Designing a minibinder for an Oceanospirillaceae dehydrogenase

How does a small protein grip a surface where greasy and polar groups lie side by side? This site on a dehydrogenase from Oceanospirillaceae is mostly helical, with alanine, leucine, valine and proline set among arginine, lysine, serine and glutamine. Covering the nonpolar groups is favorable, but any polar group that loses its water needs a new partner.

The target sequence is: MSERLNDLTQRLHQVGERLRKAQPQSAGVISDEILHQLDQVIDQLREHSGAGYQEGHDWVVQIFTHLPQLNPVIDRDILWYFGGDCLHFLTDDEIALFQQLDEKEAEAESNGEDFDRTAEKARLSAAD

The starting binder, 63 residues long, is: MKLTFEQAYELVEKLLGEQDAEIQAAMTDGNPYYLVEALKNVPNPDESKLTDEEREIFRALRR

Here is the predicted structure of the unmutated complex.
Amino acid sequence: MSERLNDLTQRLHQVGERLRKAQPQSAGVISDEILHQLDQVIDQLREHSGAGYQEGHDWVVQIFTHLPQLNPVIDRDILWYFGGDCLHFLTDDEIALFQQLDEKEAEAESNGEDFDRTAEKARLSAAD
Amino acid sequence: MKLTFEQAYELVEKLLGEQDAEIQAAMTDGNPYYLVEALKNVPNPDESKLTDEEREIFRALRR
């Protein structure tokens, strides 16, 4: 779980960096408000605050609902990690991929084996 | 099939407009990744704006 939390937090940090880079060209689409909200989500997740998952989930739904031109910046893994309404933005194939990936990770943990999520995700995506 | 940055930018500009192309382009240093992601999800694309070559590329991205 802490590795998933670290991955989620790192991906969200990268999202924030990319949005800040694009903000000057966005004509107000990328507001200081959405960036501040994202910073608060990241801080809450890093502090292991219980609100971080819910507020992060809601932040992502806000993007897909009200700011759809920003959808490409949201890693598909972020949608899977938050779950809930975020899952509506994944395809059935993507859900199957993430389910299989989580099952393989759980199996490796059960066997006391190391698991490279990034390599396995790439392998499963290529096999399809 | 890997698009160049310029190919992806032109396609996004034609289908979604200059502002969307500028936003996706600004997120990277010359990597077309976000431009390509935007192309995969264009709602109701007006393919009449595309050349025959551009249309084939666009359709290949969306499967």

Every structure and binding effect here is computed, and none is measured.

At the start, the binder's second helix makes most of the contacts. Its Q19 and Q24 hydrogen bond to the backbones of target S26 and Q69, respectively. D20 rests against target Q69, I23 against target S26, A26 against target A22 and Q25, and M27 against target R18, A22 and V73. In the following loop, D29 forms a salt bridge with target K21. From the third helix, Y34 lies on target R18, P72 and V73, and E37 on target P72. Each variant makes swaps in the best binder so far, the incumbent.

Is predicted binding lost with D20M+E22D+Q24A+Y34H? Yes, it declines, and the variant has no reliable placement on the target. Alanine removes the amide at a position that hydrogen bonds to target Q69, and histidine offers target R18, P72 and V73 a smaller ring. Either could matter, but the four swaps cannot be separated.

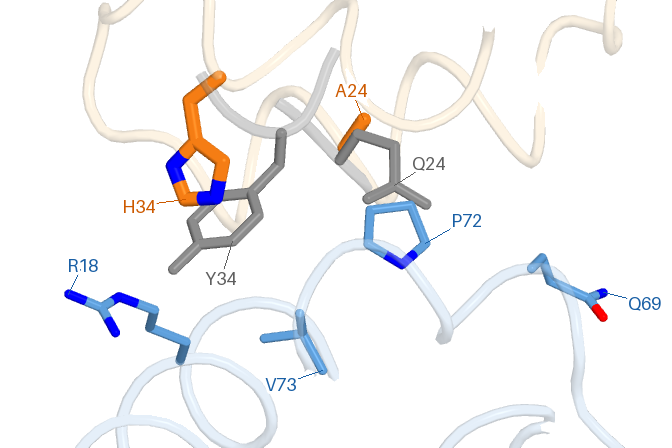
Y34H and Q24A are laid onto the earlier pose near target R18, Q69, P72 and V73, with old side chains gray, new ones orange and target residues blue. These views use one predicted model apiece and draw its polar contacts as dashes; the discussion ignores those that don't recur across predictions.

Does the I23K+M27F+E37K variant hold the target more tightly? Seemingly not; its predicted grip loosens, and its position is uncertain. Lysines replace the residues touching target S26 and P72, and added positive charge may suit a site bearing arginine and lysine poorly. The phenylalanine cannot be judged separately.

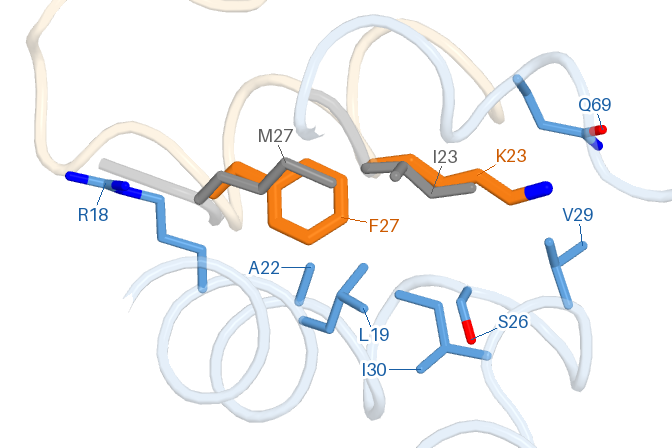
M27F and I23K are overlaid on the earlier pose near target R18, A22 and S26.

Does M27L weaken or strengthen the association? It weakens it in the prediction, leaving no trustworthy arrangement. Leucine is also nonpolar, so shape is the likely issue: a shorter, branched chain may not settle against target R18, A22 and V73 as methionine does.

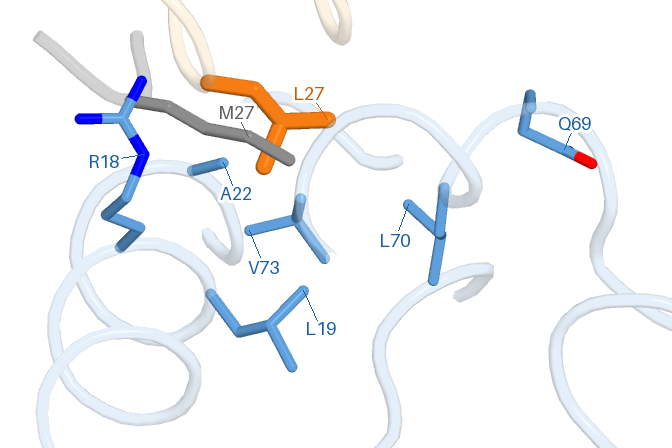
M27L appears with target R18, A22, L70 and V73.

Is binding expected to suffer with A26P+D29Q? Yes, it declines, with no dependable bound structure. Proline may distort the second helix where it meets target A22 and Q25, and neutral glutamine cannot keep the salt bridge to target K21. Either could be responsible.

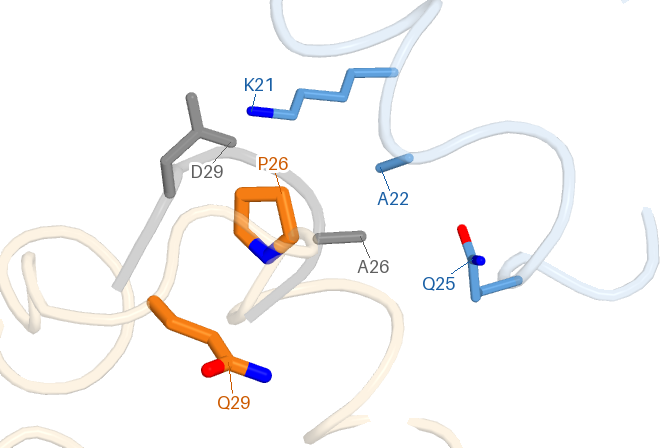
A26P and D29Q are laid onto the earlier pose beside target K21, A22 and Q25.

Does E22V+A26L give a tighter hold? Seemingly not; the computed grip loosens and the docking is unresolved. E22 only grazes target Q25, whereas A26 sits against target A22 and Q25. Leucine may crowd that spot, though valine, a poor helix former, could also contribute.

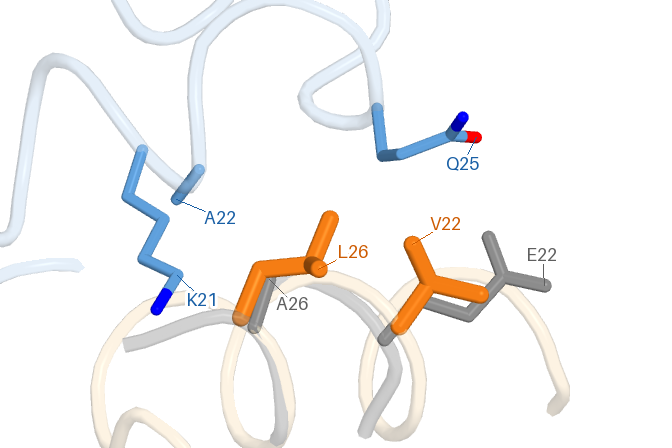
A26L and E22V are shown with target K21, A22 and Q25.

Does Q19E+I23T+M27W+Y34W weaken or strengthen the modelled association? It weakens it, and no clear placement emerges. Two tryptophans may be too bulky around target R18 and V73, but both residues meeting target S26 change as well.

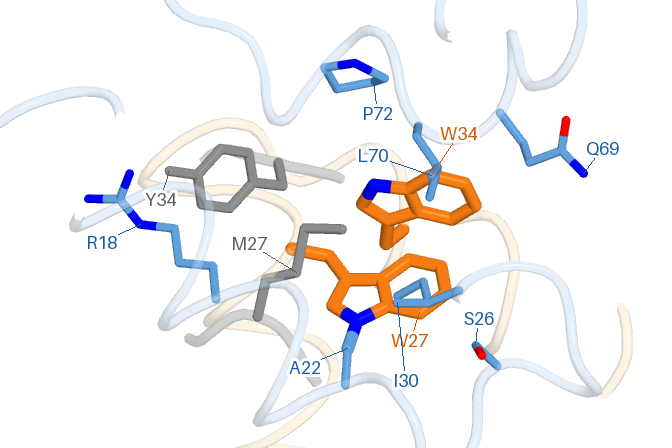
M27W and Y34W appear with target R18, A22, L70 and P72.

Is predicted binding lost with Q19T+M27F? No, it is gained, and this variant replaces the start as incumbent. T19 gives up the hydrogen bond to target S26 and only brushes that region. F27 keeps methionine's contacts with target R18, A22 and V73 and also reaches target L19. Broader nonpolar packing plausibly outweighs the lost bond, although neither swap is tested alone.

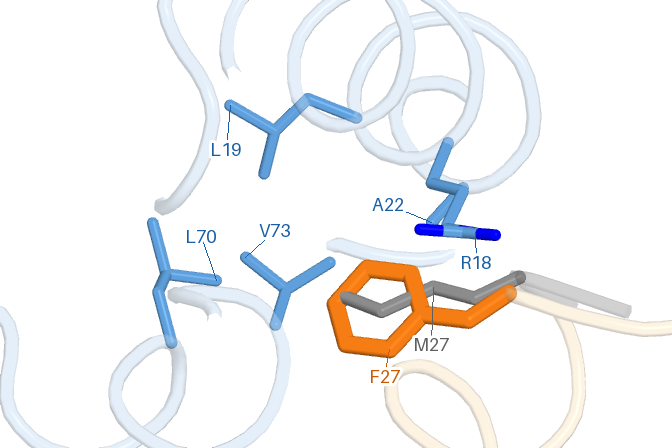
M27F is shown among target R18, L19, A22, L70 and V73.

Does the T28Y variant hold on more tightly? Seemingly yes, by prediction, and the swap is carried forward. This loop residue trades a glancing contact with target K21 for one with target R18. Meanwhile, the backbone of binder F27 gains a hydrogen bond to target R18, and binder I23 loses contact with target V29. The benefit may therefore be indirect, through a shift in how the binder sits.

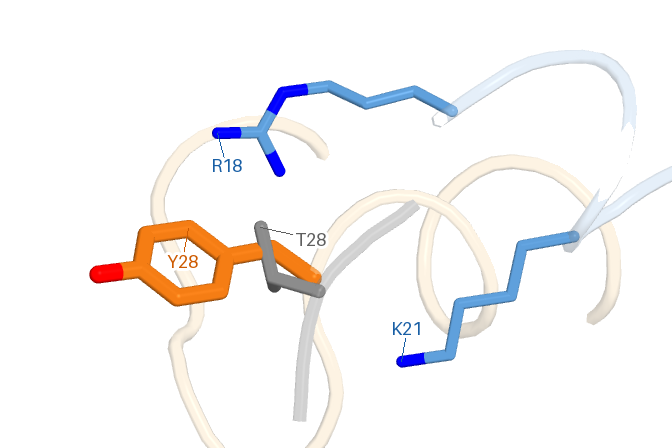
T28Y appears beside target R18 and K21.

Does E22Y+D29W weaken or strengthen the association? It weakens it greatly in the calculation, and the new contacts cannot be established. In the incumbent, E22 leans on target Q25 and D29 pairs with target K21. Two large aromatics eliminate that charge pair and may be hard to accommodate.

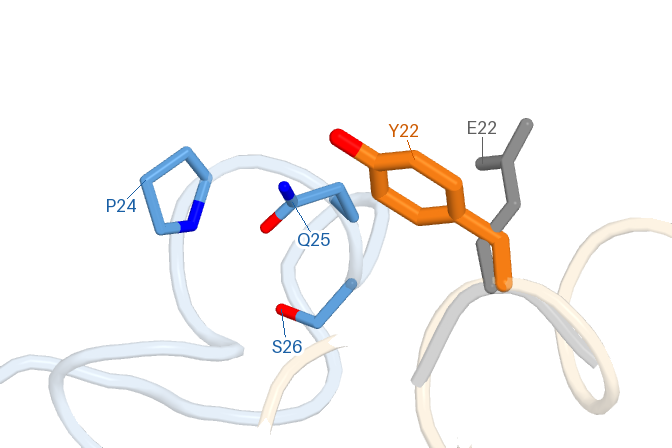
E22Y is overlaid on the earlier pose near target P24, Q25 and S26.

Is computed binding lost with T19Q+Q24Y+F27M+Y33H? No, it improves, and all four swaps enter the incumbent, two of them restoring starting residues. Q19 regains its hydrogen bond to target S26. Y24 keeps the bond to the backbone of target Q69 and the contact with target P72, and aromatic rings generally suit proline. M27 retains target R18 and V73 but loses target L19 and A22, while position 33 has no lasting target contact before or after. Elsewhere, D20 gains packing and a hydrogen bond with target Q69, and A38 meets target P72. A closer fit along that stretch may explain the combined gain.

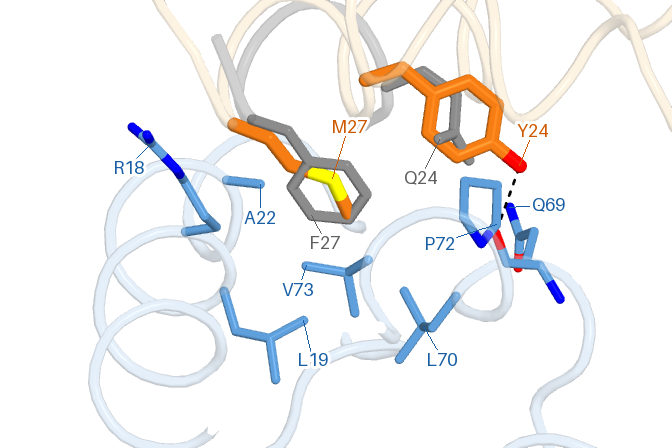
F27M and Q24Y are shown with target R18, Q69, P72 and V73.

Does A38L tighten the hold? Seemingly not; the predicted grip loosens sharply, with no convincing fit. Alanine in the third helix already touches target P72, so leucine probably needs more room than is available.

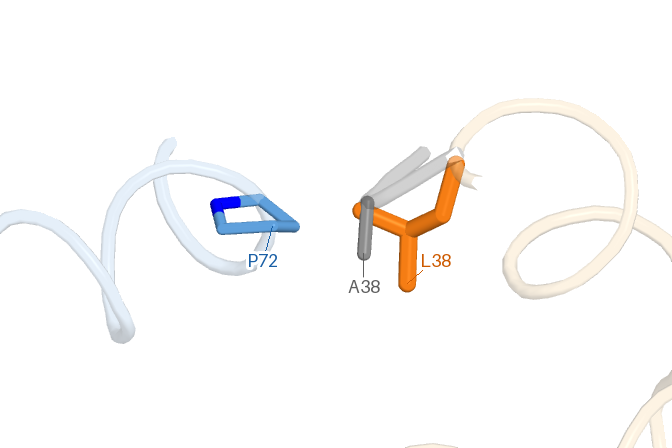
A38L appears next to target P72.

Does Q19L+E22V+Y24E weaken or strengthen the expected association? It weakens it severely, leaving the binder's position in doubt. Leucine has no polar side chain to offer target S26, and glutamate replaces the ring against target P72 with a charge. Both are plausible costs, and valine may add another.

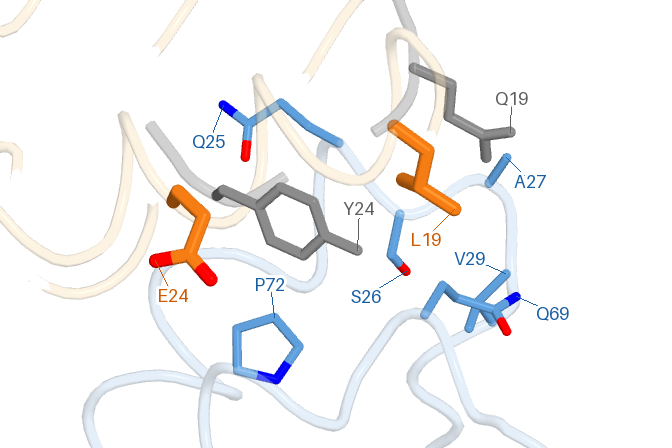
Q19L and Y24E are shown with target S26, Q69 and P72.

Is predicted binding lost with Y28E? Yes, it declines. Like tyrosine, glutamate lies against target R18, and it even adds a salt bridge there, so the contacts alone do not explain the result. Perhaps the ion pair fails to repay the cost of shedding water and losing the ring.

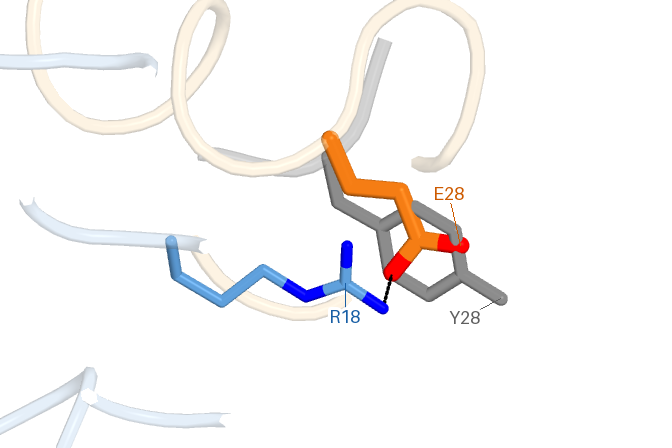
Y28E appears beside target R18.

Does the I23Q+Y28M+E37F+A38V variant cling more tightly? Seemingly not; its modelled grip is far looser and its placement unreliable. The swaps alter residues touching target S26, R18 and P72 all at once. Crowding at binder position 38 would agree with the A38L result, but it is not isolated here.

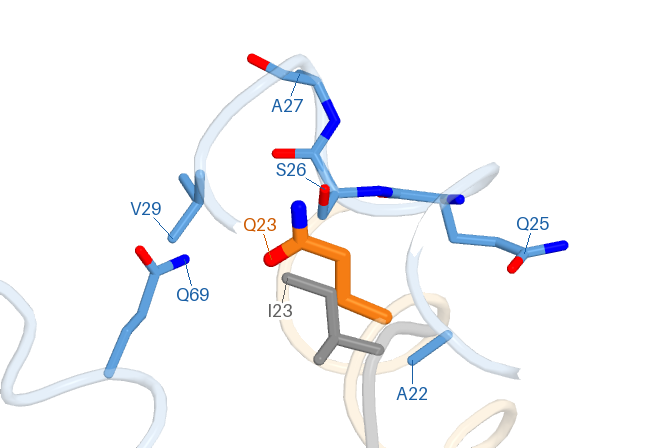
I23Q is laid onto the earlier pose near target A22, S26 and V29.

Does Q19H+E22R+E37T weaken or strengthen the association? It strengthens it in the prediction, and this variant becomes the incumbent. H19 keeps the hydrogen bond to the backbone of target S26 and adds packing against that residue. R22 still only skims target Q25, and T37 preserves the contact with target P72. The extra packing may help, as may removing two negative charges near a target that is acidic overall.

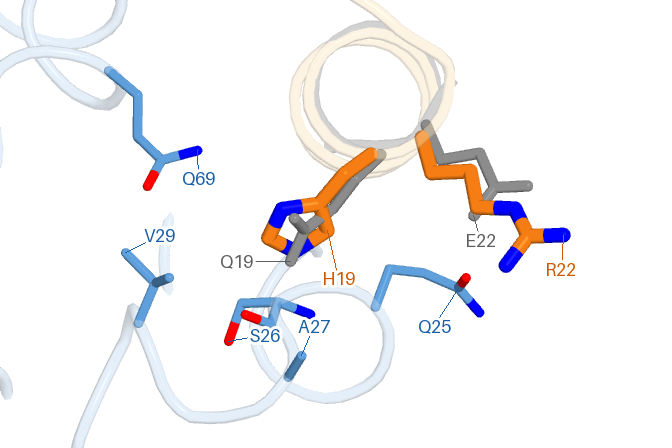
Q19H and E22R are shown with target Q25, S26 and A27.

Is binding expected to fall with M27D? Yes, steeply, and no credible complex remains. Methionine lies against target R18 and V73. Aspartate might seem a partner for the arginine, but it is short and would probably bury a charge beside nonpolar groups.

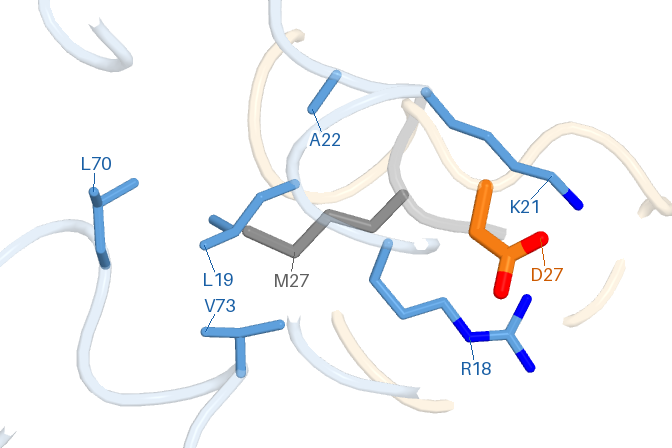
M27D is overlaid on the earlier pose among target R18, L19, A22 and V73.

Does L16P+H19Q+D20V+Y28L hold the target more firmly? Seemingly not; the computed grip is far weaker, with no settled geometry. Valine cannot make D20's side-chain hydrogen bond to target Q69, and leucine removes the ring beside target R18. L16 has no persistent target contact, but proline could disrupt the first helix. Glutamine at 19 works in earlier incumbents, making it a less likely cause.

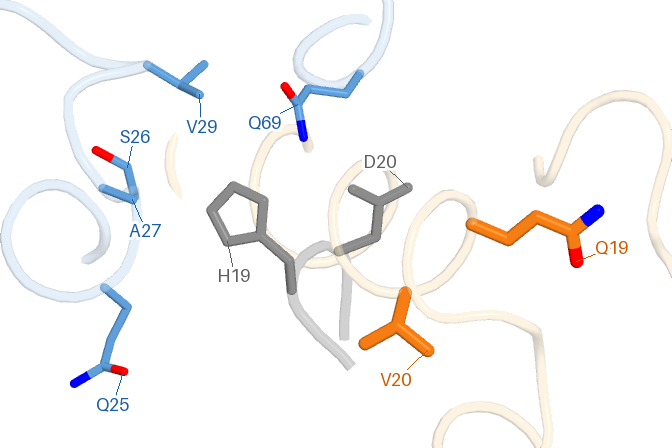
H19Q and D20V are laid onto the earlier pose near target S26 and Q69.

The best design overall is the start with Q19H+E22R+Q24Y+T28Y+Y33H+E37T. It is predicted to bind far better than the start, and its interface is modelled with confidence.

Its sequence is: MKLTFEQAYELVEKLLGEHDARIYAAMYDGNPHYLVTALKNVPNPDESKLTDEEREIFRALRR

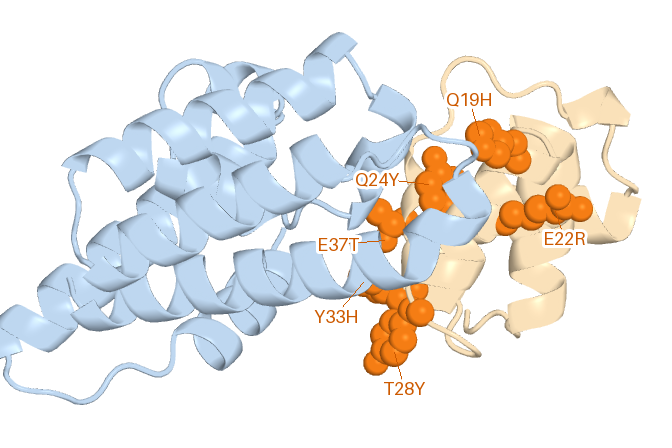
The final complex shows the target in pale blue and the binder in pale orange, with side chains that differ from the start as orange spheres.

What, then, does this target want from a binder? The predictions favor a nonpolar side chain at binder position 27 against target R18 and V73, with methionine or, in some backgrounds, phenylalanine preferred to leucine or aspartate. Around it, the favored design places tyrosines: Y24 at target Q69 and P72, Y28 at target R18, and Y34 across target R18, P72 and V73, with a hydrogen bond to the arginine. H19 and D20 supply hydrogen bonds to target S26 and Q69, while I23 and T37 cover target S26 and P72.

The predictions also favor keeping alanine at binder position 38 and, less certainly, at 26. They argue against trading packing at 27 or 28 for a negative charge merely because an arginine is near. Prolines in the helices and tryptophans at the interface also look unpromising, though that evidence comes only from combined swaps.